User: Which surface of the target does this antibody Fv cover? The target is a plasmid stabilization system protein from Cyanobacteriota.

Target sequence: MEVVWSSGFKRSFRKITKKTPQLKNQIVNVLRLLTDDPFTPSLKSHKLGGNLAGLWSCSVTYDCRIIFNFSEDEELLEMVILLIDIGSHDEVY

Starting design: VH: QVQLVQSGAEVKKPGSSVKVSCKASGGTFSKYSLHWVRQAPGQGLEWIGRILLSKGIINYNQKFKGRATITADKSTSTAYMELSSLRSEDTAVYYCARNESGSKFQFDYWGQGTLVTVSS VL: QIQLTQSPSSLSASVGDRVTITCSASSSVKFLYWYQQKPGKAPKAWIYYTRQLESGVPSRFSGSGSGTDYTLTISSLQPEDFATYYCQQVGKKSITFGGGTKVEIK

This is the structural model for those sequences.
């Protein structure tokens, strides 16, 4: 499944990997798992409610989450994962 | 509320053509893909093709290429599927169906179906 | 084009039984979708993204699988679950359906 980076995700990724460089490998591994199966149990993917209703969250670490959504490319009849944001609970919620 | 209303049942002779209409109401017509699916009596579902109304992109199941023609008229919010060179095995209920772009590739809304009977 | 093979083609089971329906793809697919169809009616969307229940679908239904092998499970069959179930995939500018599994209640 194709994974697409939003500009917001790109900014948050640069910020978090500059602040905590060792997270980069963990994030890349999570992105690989999302590409294979976004419902892989270790990801703990779940729907969000409230202000983020319709979006999804998965775990990188205990405090680090990726916010994403499923987006369809109707021209190609393909599903993509759109990465929205990454950060701590407080930063992404 | 999205609603898809199809044209009435038709009886056709082998070798002729049929054109089934599907009028959409509720929601934004140009935002959605409209799909055609058929079901022969006692048989499973078979995808014929679709039109992405916003871009005018059409895709066909290869089985129906050369026989099926999908069109749409935005001014009347109506899509059409024409099947030519009819055979008895084309006897089926023909459905139009829609998914909402940006959510999932599953048909949430179905027309009532149009029975096309091909017999001599 | 990806072929979907459902098994069994039909089954009979008692109320309260656990029922499992399989859908096998000819090559790896990303997500599998399920429909429920009752006689004389259009199919209803039932399960999306392999395991997510559509709104109003009872929690006794579940979906699972990955790659080429997928299942729909009814944990405790009820009389209203009498229907034919179809799997569906999307890929490479086409949509394919499985042949269907008819579930009959004894």
């Amino acid at each position: 499944m194709e994974v697409v980076w939003s500009s917001g995700f790109k900014r948050s990724f640069r910020k978090i990997t500059k602040k905590t460089p060792q997270l980069k490998n963990q994030i890349v591994n999570v992105l690989r798992l999302l590409t294979d199966d976004p419902f892989t149990p270790s990801l703990k993917s779940h729907k969000l409610g409230g202000n983020l209703a319709g979006l999804w969250s998965c775990s990188v670490t205990y405090d680090c989450r990726i916010i994403f959504n499923f987006s369809e490319d109707e021209e190609l009849l393909e599903m993509v994962i759109l990465l929205i944001d990454i950060g701590s609970h407080d930063e992404v919620y | 509320q999205v609603q898809l209303v199809q044209s009435g049942a038709e009886v056709k002779k082998p070798g002729s053509s049929v054109k089934v209409s599907c009028k959409a109401s509720g929601g934004t017509f140009s935002k959605y893909s409209l799909h055609w699916v058929r079901q022969a009596p006692g048989q499973g579902l078979e995808w014929i093709g679709r039109i992405l109304l916003s871009k005018g992109i059409i895709n066909y199941n290869q089985k129906f290429k050369g026989r099926a023609t999908i069109t749409a008229d935005k001014s009347t919010s109506t899509a059409y599927m024409e099947l030519s060179s009819l055979r008895s095995e084309d006897t089926a209920v023909y459905y139009c169906a829609r998914n909402e772009s940006g959510s999932k590739f599953q048909f949430d809304y179905w027309g009532q179906g149009t029975l096309v009977t091909v017999s001599s | 084009q990806i072929q979907l093979t459902q098994s069994p083609s039909s089954l009979s089971a008692s109320v309260g039984d656990r029922v499992t329906i399989t859908c096998s793809a000819s090559s790896s697919v990303k997500f599998l979708y399920w429909y429920q169809q009752k006689p004389g009616k259009a199919p209803k969307a039932w399960i999306y993204y392999t395991r997510q229940l559509e709104s109003g679908v009872p929690s006794r239904f579940s979906g699972s699988g990955s790659g080429t092998d997928y299942t729909l499970t009814i944990s405790s069959l009820q009389p209203e679950d009498f229907a034919t179930y179809y799997c569906q995939q999307v890929g490479k500018k086409s949509i394919t359906f499985g042949g269907g599994t008819k579930v009959e209640i004894k």

Advisor: It covers an acidic loop and a neighbouring hydrophobic patch. All structures and binding changes here are computed from modelled interfaces, not measured. Numbering is sequential along each chain, rather than by an antibody scheme. Binder residues are marked heavy or light; the rest are the target's. Each round starts from the template, the best design so far.

User: I'm considering ordering aspartate in place of heavy Ile57 with glycine in place of light Tyr48. Is binding better or worse?

Advisor: Worse; predicted binding drops. In the template, heavy Ile57 rests against Glu75 and light Tyr48 hydrogen-bonds to Lys47. The variant's pose is uncertain, but aspartate may repel the acidic loop, and glycine has no side chain to bond with.

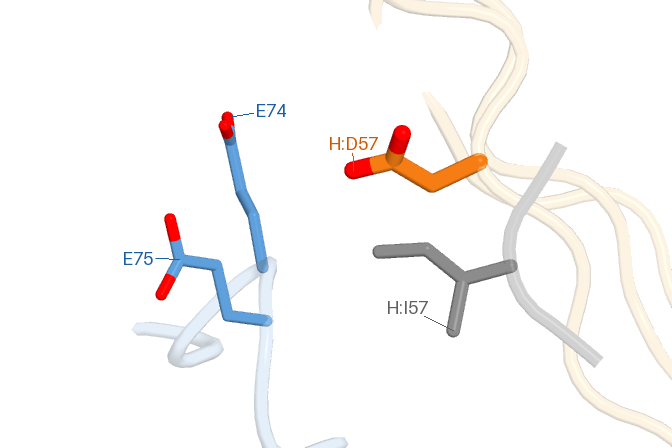
Aspartate in place of heavy Ile57 near Glu74 and Glu75, with the old side chain gray, the new orange and target residues blue. Only one of the repeated predictions is pictured each time, with dashes for its possible hydrogen bonds; a bond that most other predictions lack is treated as absent in the text.

User: Would glutamine in place of light Tyr48 with tyrosine in place of light Val90 bind less well?

Advisor: No, about as well in the model. Glutamine loses the hydrogen bond to Lys47, while the new tyrosine keeps contact with Leu77 and bonds to Glu72. The pose shifts, and gains may offset losses. The template stays.

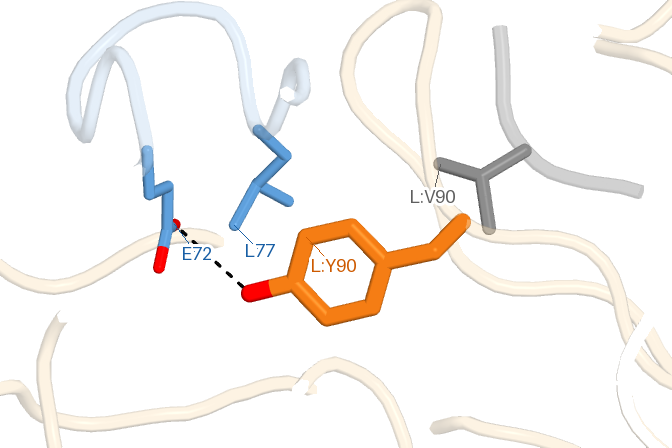
Tyrosine in place of light Val90, with target Glu72 and Leu77.

User: Do serines in place of heavy Arg50 and light Tyr49 leave binding intact?

Advisor: No, they greatly impair predicted binding. The arginine forms a salt bridge with Glu74 and bonds to the loop's backbone; the tyrosine lies against Phe39, Phe70 and Met79. No reliable pose emerges, but serines are probably too short for either job.

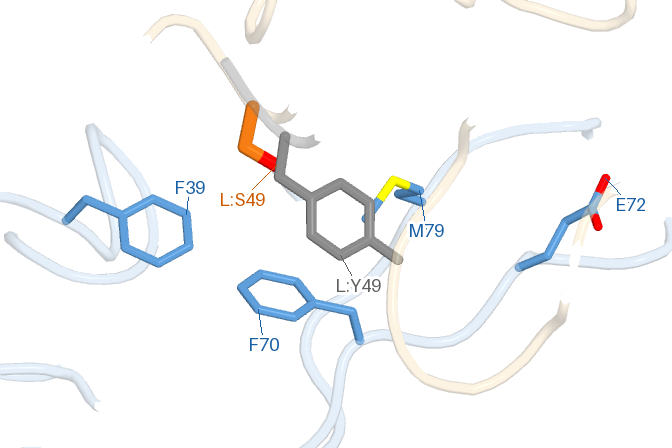
Serine in place of light Tyr49, with target Phe39, Phe70, Glu72 and Met79.

User: Would methionines in place of heavy Arg50 and light Gln52 make any difference?

Advisor: Essentially none to predicted binding, so the template stays. Heavy Met50 loses arginine's polar bonds, while light Met52 keeps Phe39 and Trp56 and adds Lys47. New hydrogen bonds from heavy Asn59 and heavy Ser101 to the acidic loop may compensate.

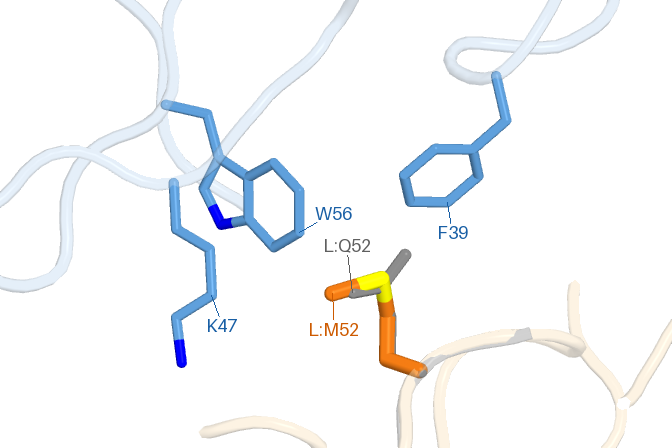
Methionine in place of light Gln52, with target Phe39, Lys47 and Trp56.

User: Is binding better or worse with tyrosines in place of heavy Asn59 and heavy Asn99?

Advisor: Worse; computed binding drops. Heavy Asn59 only grazes Glu75 and Leu77, while heavy Asn99 hydrogen-bonds to Glu74. Two large rings might crowd the loop, though the variant cannot be placed reliably enough to tell.

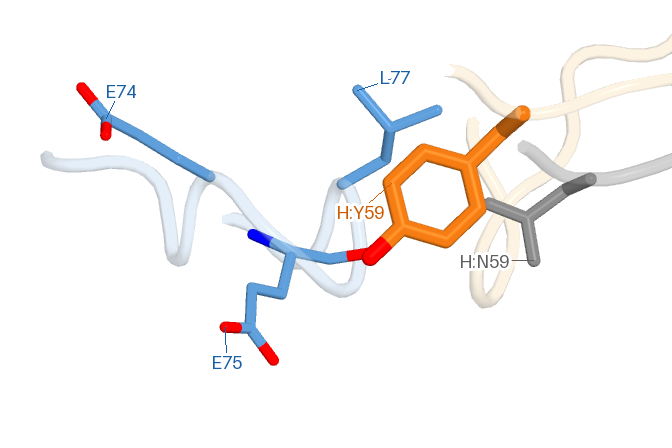
Tyrosine in place of heavy Asn59, with target Glu74, Glu75 and Leu77.

User: Would isoleucine in place of heavy Phe105 with phenylalanine in place of light Tyr49 bind less well?

Advisor: No, it is predicted to bind about as well, leaving the template unchanged. In a shifted pose, heavy Ile105 trades Glu72, Glu74, Leu77 and Glu78 for Met79. Light Phe49 keeps Phe39 and Phe70 and exchanges Met79 for Met1. Both positions seem to tolerate other hydrophobic groups.

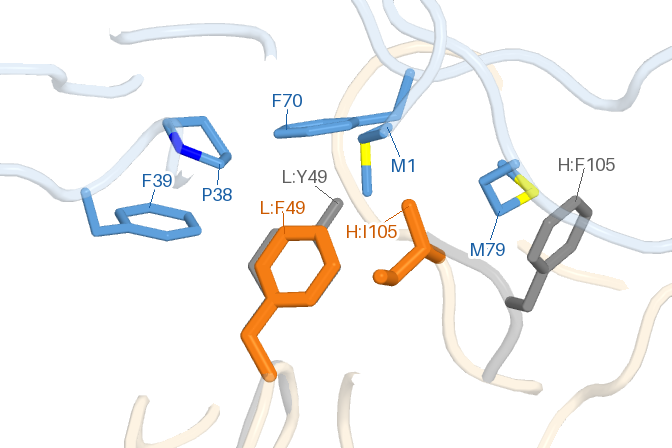
Isoleucine in place of heavy Phe105 and phenylalanine in place of light Tyr49 near target Phe39, Phe70 and Met79, with the old binder overlaid on the new pose.

User: Does glutamate in place of heavy Ser101 with glycine in place of light Lys93 leave binding intact?

Advisor: Yes, predicted binding is essentially untouched, and the template stays. Where serine hardly meets the loop, glutamate puts a negative charge near Glu74. Glycine replaces lysine's packing against Leu76 with a backbone hydrogen bond, so a cost and a benefit may cancel.

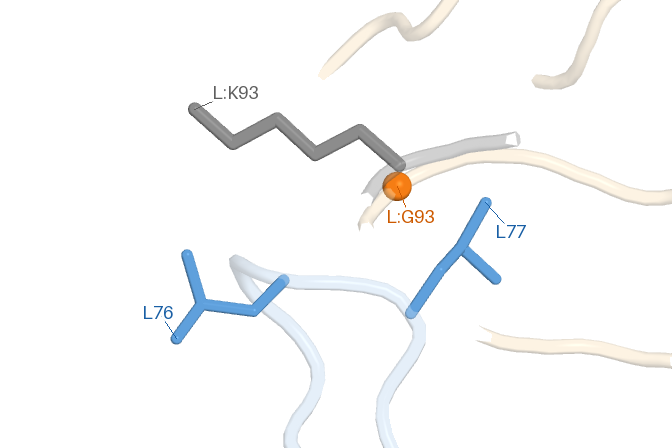
Glycine in place of light Lys93, with target Leu76 and Leu77.

User: Would serine in place of light Lys30 with leucine in place of light Phe31 bind any differently?

Advisor: Yes, far more strongly by prediction, and this becomes the template. Serine still touches Met1. Leucine keeps Met1, Phe70 and Met79 but releases Pro38 and Phe39. Backbone hydrogen bonds appear from light Gly91 to Leu77 and light Lys93 to Leu76, and heavy Trp47 meets Leu77, although some bonds to Glu74 disappear. The smaller side chains may let the light chain settle better, but neither can be credited alone.

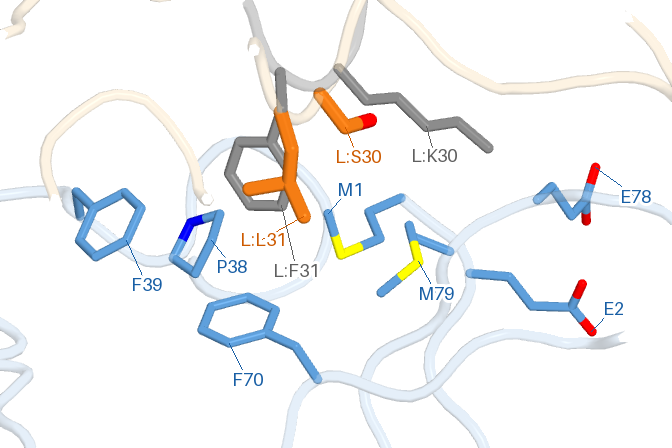
Serine in place of light Lys30 and leucine in place of light Phe31, with target Met1, Pro38, Phe39, Phe70 and Met79.

User: If I order histidines in place of heavy Lys55 and light Tyr33, should I expect better or worse binding?

Advisor: Worse; modelled binding drops. Heavy His55 still touches Glu75, but a hydrogen bond replaces the salt bridge. Light His33 loses tyrosine's faint contact with Met79. Histidine is mostly uncharged at neutral pH, which may suit the acidic loop less well.

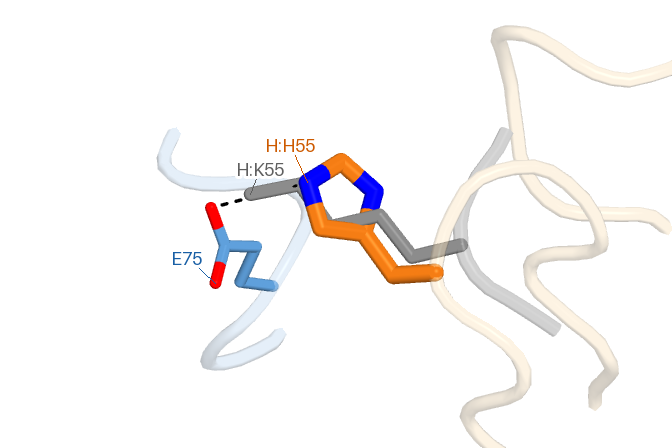
Histidine in place of heavy Lys55 near target Glu75, with the old binder overlaid on the new pose.

User: Would serine in place of heavy Glu100 with arginine in place of light Tyr49 bind less well?

Advisor: Yes, far less well in the prediction. Serine loses only a marginal contact with Glu72. Arginine gains a salt bridge to Glu72 but abandons Phe70 and Met79, and the backbone bonds to Leu76 and Leu77 vanish. A charge pair seems a poor exchange for that fit.

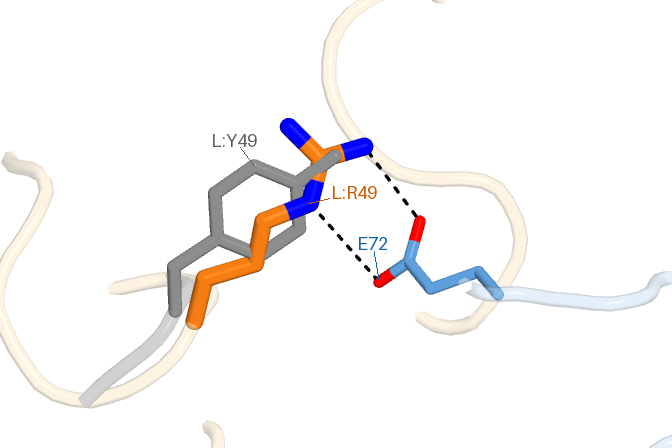
Arginine in place of light Tyr49 near target Glu72, with the old binder overlaid on the new pose.

User: Does lysine in place of heavy Arg50 with alanine in place of light Gly91 leave binding intact?

Advisor: No, it impairs predicted binding. Lysine keeps the charge but loses arginine's hydrogen bonds to the backbone of Glu74 and Glu75. Alanine loses the backbone bond to Leu77, perhaps because it cannot adopt glycine's geometry.

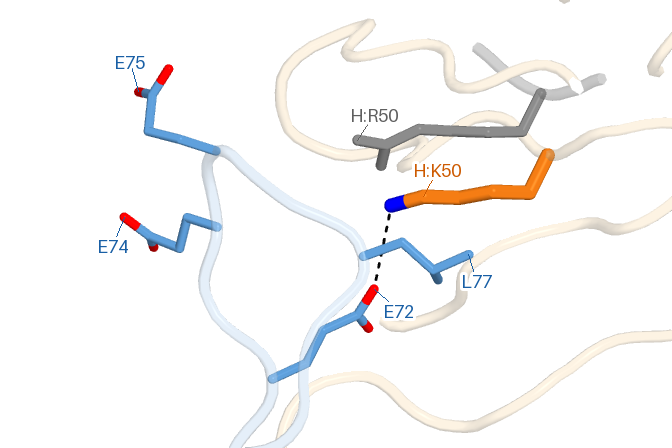
Lysine in place of heavy Arg50, with target Glu72, Glu74, Glu75 and Leu77.

User: Would glutamine in place of heavy Asn99 with glycine in place of light Lys93 bind any differently?

Advisor: Yes, more strongly in the model, and both substitutions join the template. Glutamine keeps the hydrogen bond that asparagine now makes to Glu72. Light Gly93 bonds to the backbones of both Leu76 and Leu77, while light Gly91 lets go and heavy Ser101 bonds to Glu74. Glycine's flexibility may help, but its earlier pairing, on the starting design, shows no net gain, so its share is unclear.

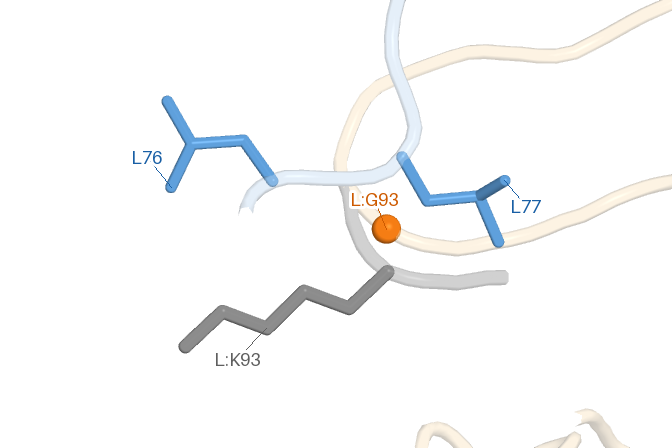
Glycine in place of light Lys93, beside target Leu76 and Leu77.

User: Is tyrosine in place of heavy Arg50 with glycine in place of light Leu31 better or worse?

Advisor: Far worse; predicted binding drops sharply. The variant has no dependable pose. Glycine removes the side chain touching Met1, Phe70 and Met79, and tyrosine probably cannot reproduce arginine's hold on the loop backbone.

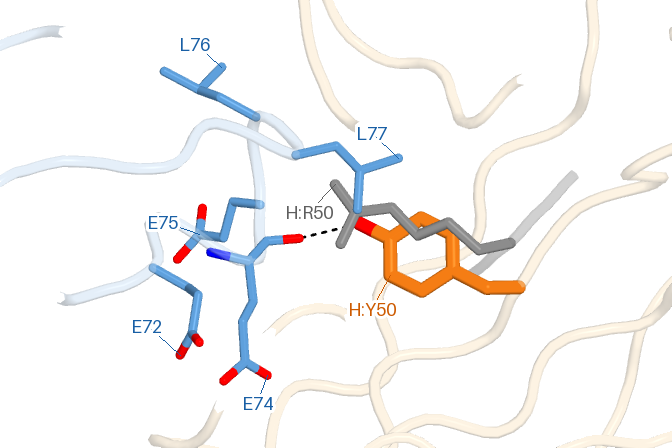
Tyrosine in place of heavy Arg50, with target Glu72, Glu74, Glu75, Leu76 and Leu77.

User: Would histidine in place of heavy Gly102 with tryptophan in place of light Leu31 bind less well?

Advisor: Yes, far less well by prediction. Histidine loses glycine's backbone bonds to Ser71 and Glu72, and neighbouring heavy Ser103 loses its bond to Glu72. Tryptophan keeps leucine's contacts and adds Pro38 and Phe39. The disturbed heavy loop, the bulkier ring or both could be responsible.

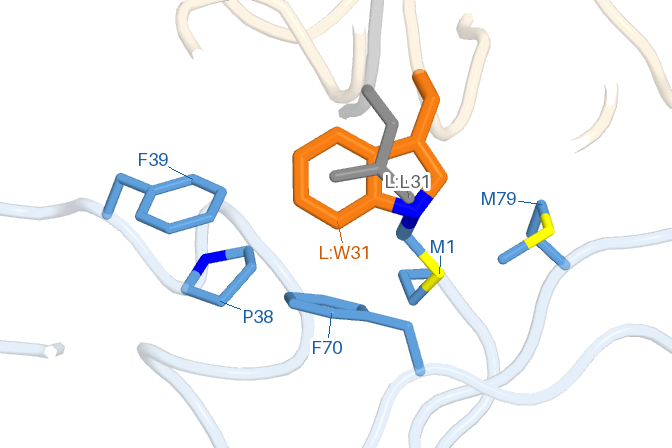
Tryptophan in place of light Leu31, with target Met1, Pro38, Phe39, Phe70 and Met79.

User: Does glycine in place of heavy Phe105 with asparagine in place of light Lys92 leave binding intact?

Advisor: No, it severely impairs computed binding. Glycine gives up most of the contact with Met79, and the bonds from heavy Gln99 and heavy Gly102 disappear. Light position 92 only skims the target either way, which suggests that the missing ring matters more, perhaps as support for its own loop.

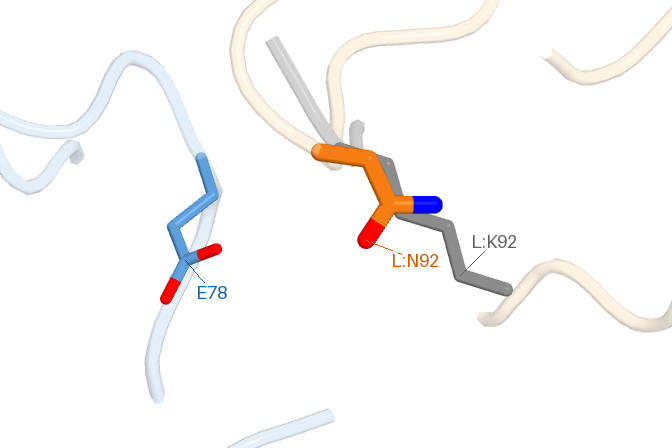
Asparagine in place of light Lys92, with target Glu78.

User: Would serine in place of heavy Thr28 with proline in place of heavy Lys104 bind any differently?

Advisor: Yes, it is expected to bind more weakly. Neither original residue contacts the target steadily, nor does serine. Proline meets Phe70, Ser71 and Met79, but the pose shifts, and heavy Arg50 and heavy Lys55 lose their bonds to Glu75. Proline's rigidity may be what displaces them.

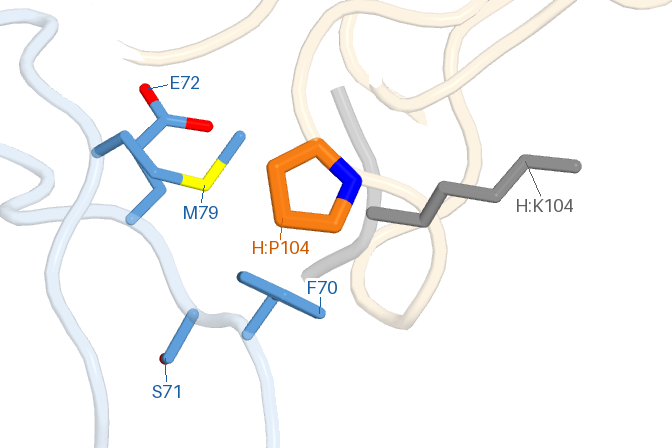
Proline in place of heavy Lys104, with target Phe70, Ser71, Glu72 and Met79.

User: Which design is best overall?

Advisor: The one with serine in place of light Lys30, leucine in place of light Phe31, glycine in place of light Lys93 and glutamine in place of heavy Asn99. It is predicted to bind far better than the start, with a confidently modelled interface.

Final design: VH: QVQLVQSGAEVKKPGSSVKVSCKASGGTFSKYSLHWVRQAPGQGLEWIGRILLSKGIINYNQKFKGRATITADKSTSTAYMELSSLRSEDTAVYYCARQESGSKFQFDYWGQGTLVTVSS VL: QIQLTQSPSSLSASVGDRVTITCSASSSVSLLYWYQQKPGKAPKAWIYYTRQLESGVPSRFSGSGSGTDYTLTISSLQPEDFATYYCQQVGKGSITFGGGTKVEIK

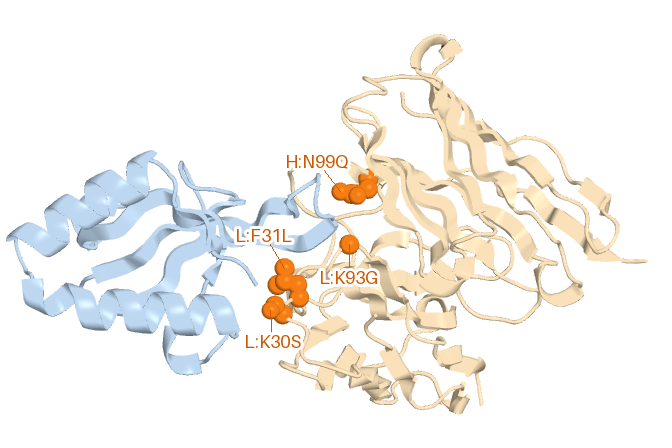
The whole final complex, target pale blue and binder pale orange, with side chains that differ from the start as orange spheres.

User: What does this target want from a binder?

Advisor: Every round pairs substitutions, so preferences at single positions are inferences. Over Met1, Phe70 and Met79, the predictions favor hydrophobic groups: a medium-sized leucine at light 31 beside a small serine at light 30, an aromatic ring at light 49, and phenylalanine or possibly isoleucine at heavy 105.

From Ser71 to Glu75, they favor a positive lysine at heavy 55, neutral hydrogen-bonding side chains at heavy 99 and 101, and arginine at heavy 50, although methionine is tolerated there in one pairing. They also favor backbone hydrogen bonds, with glycine at heavy 102 facing Ser71 and Glu72, and glycine at light 93 facing Leu76 and Leu77.

They argue against stripping the hydrophobic positions down to glycine or serine, putting a charge at light 49, enlarging heavy Gly102 or light Gly91, and placing proline at heavy 104. Above all, they favor preserving the fit along the target's backbone over adding contacts at its expense.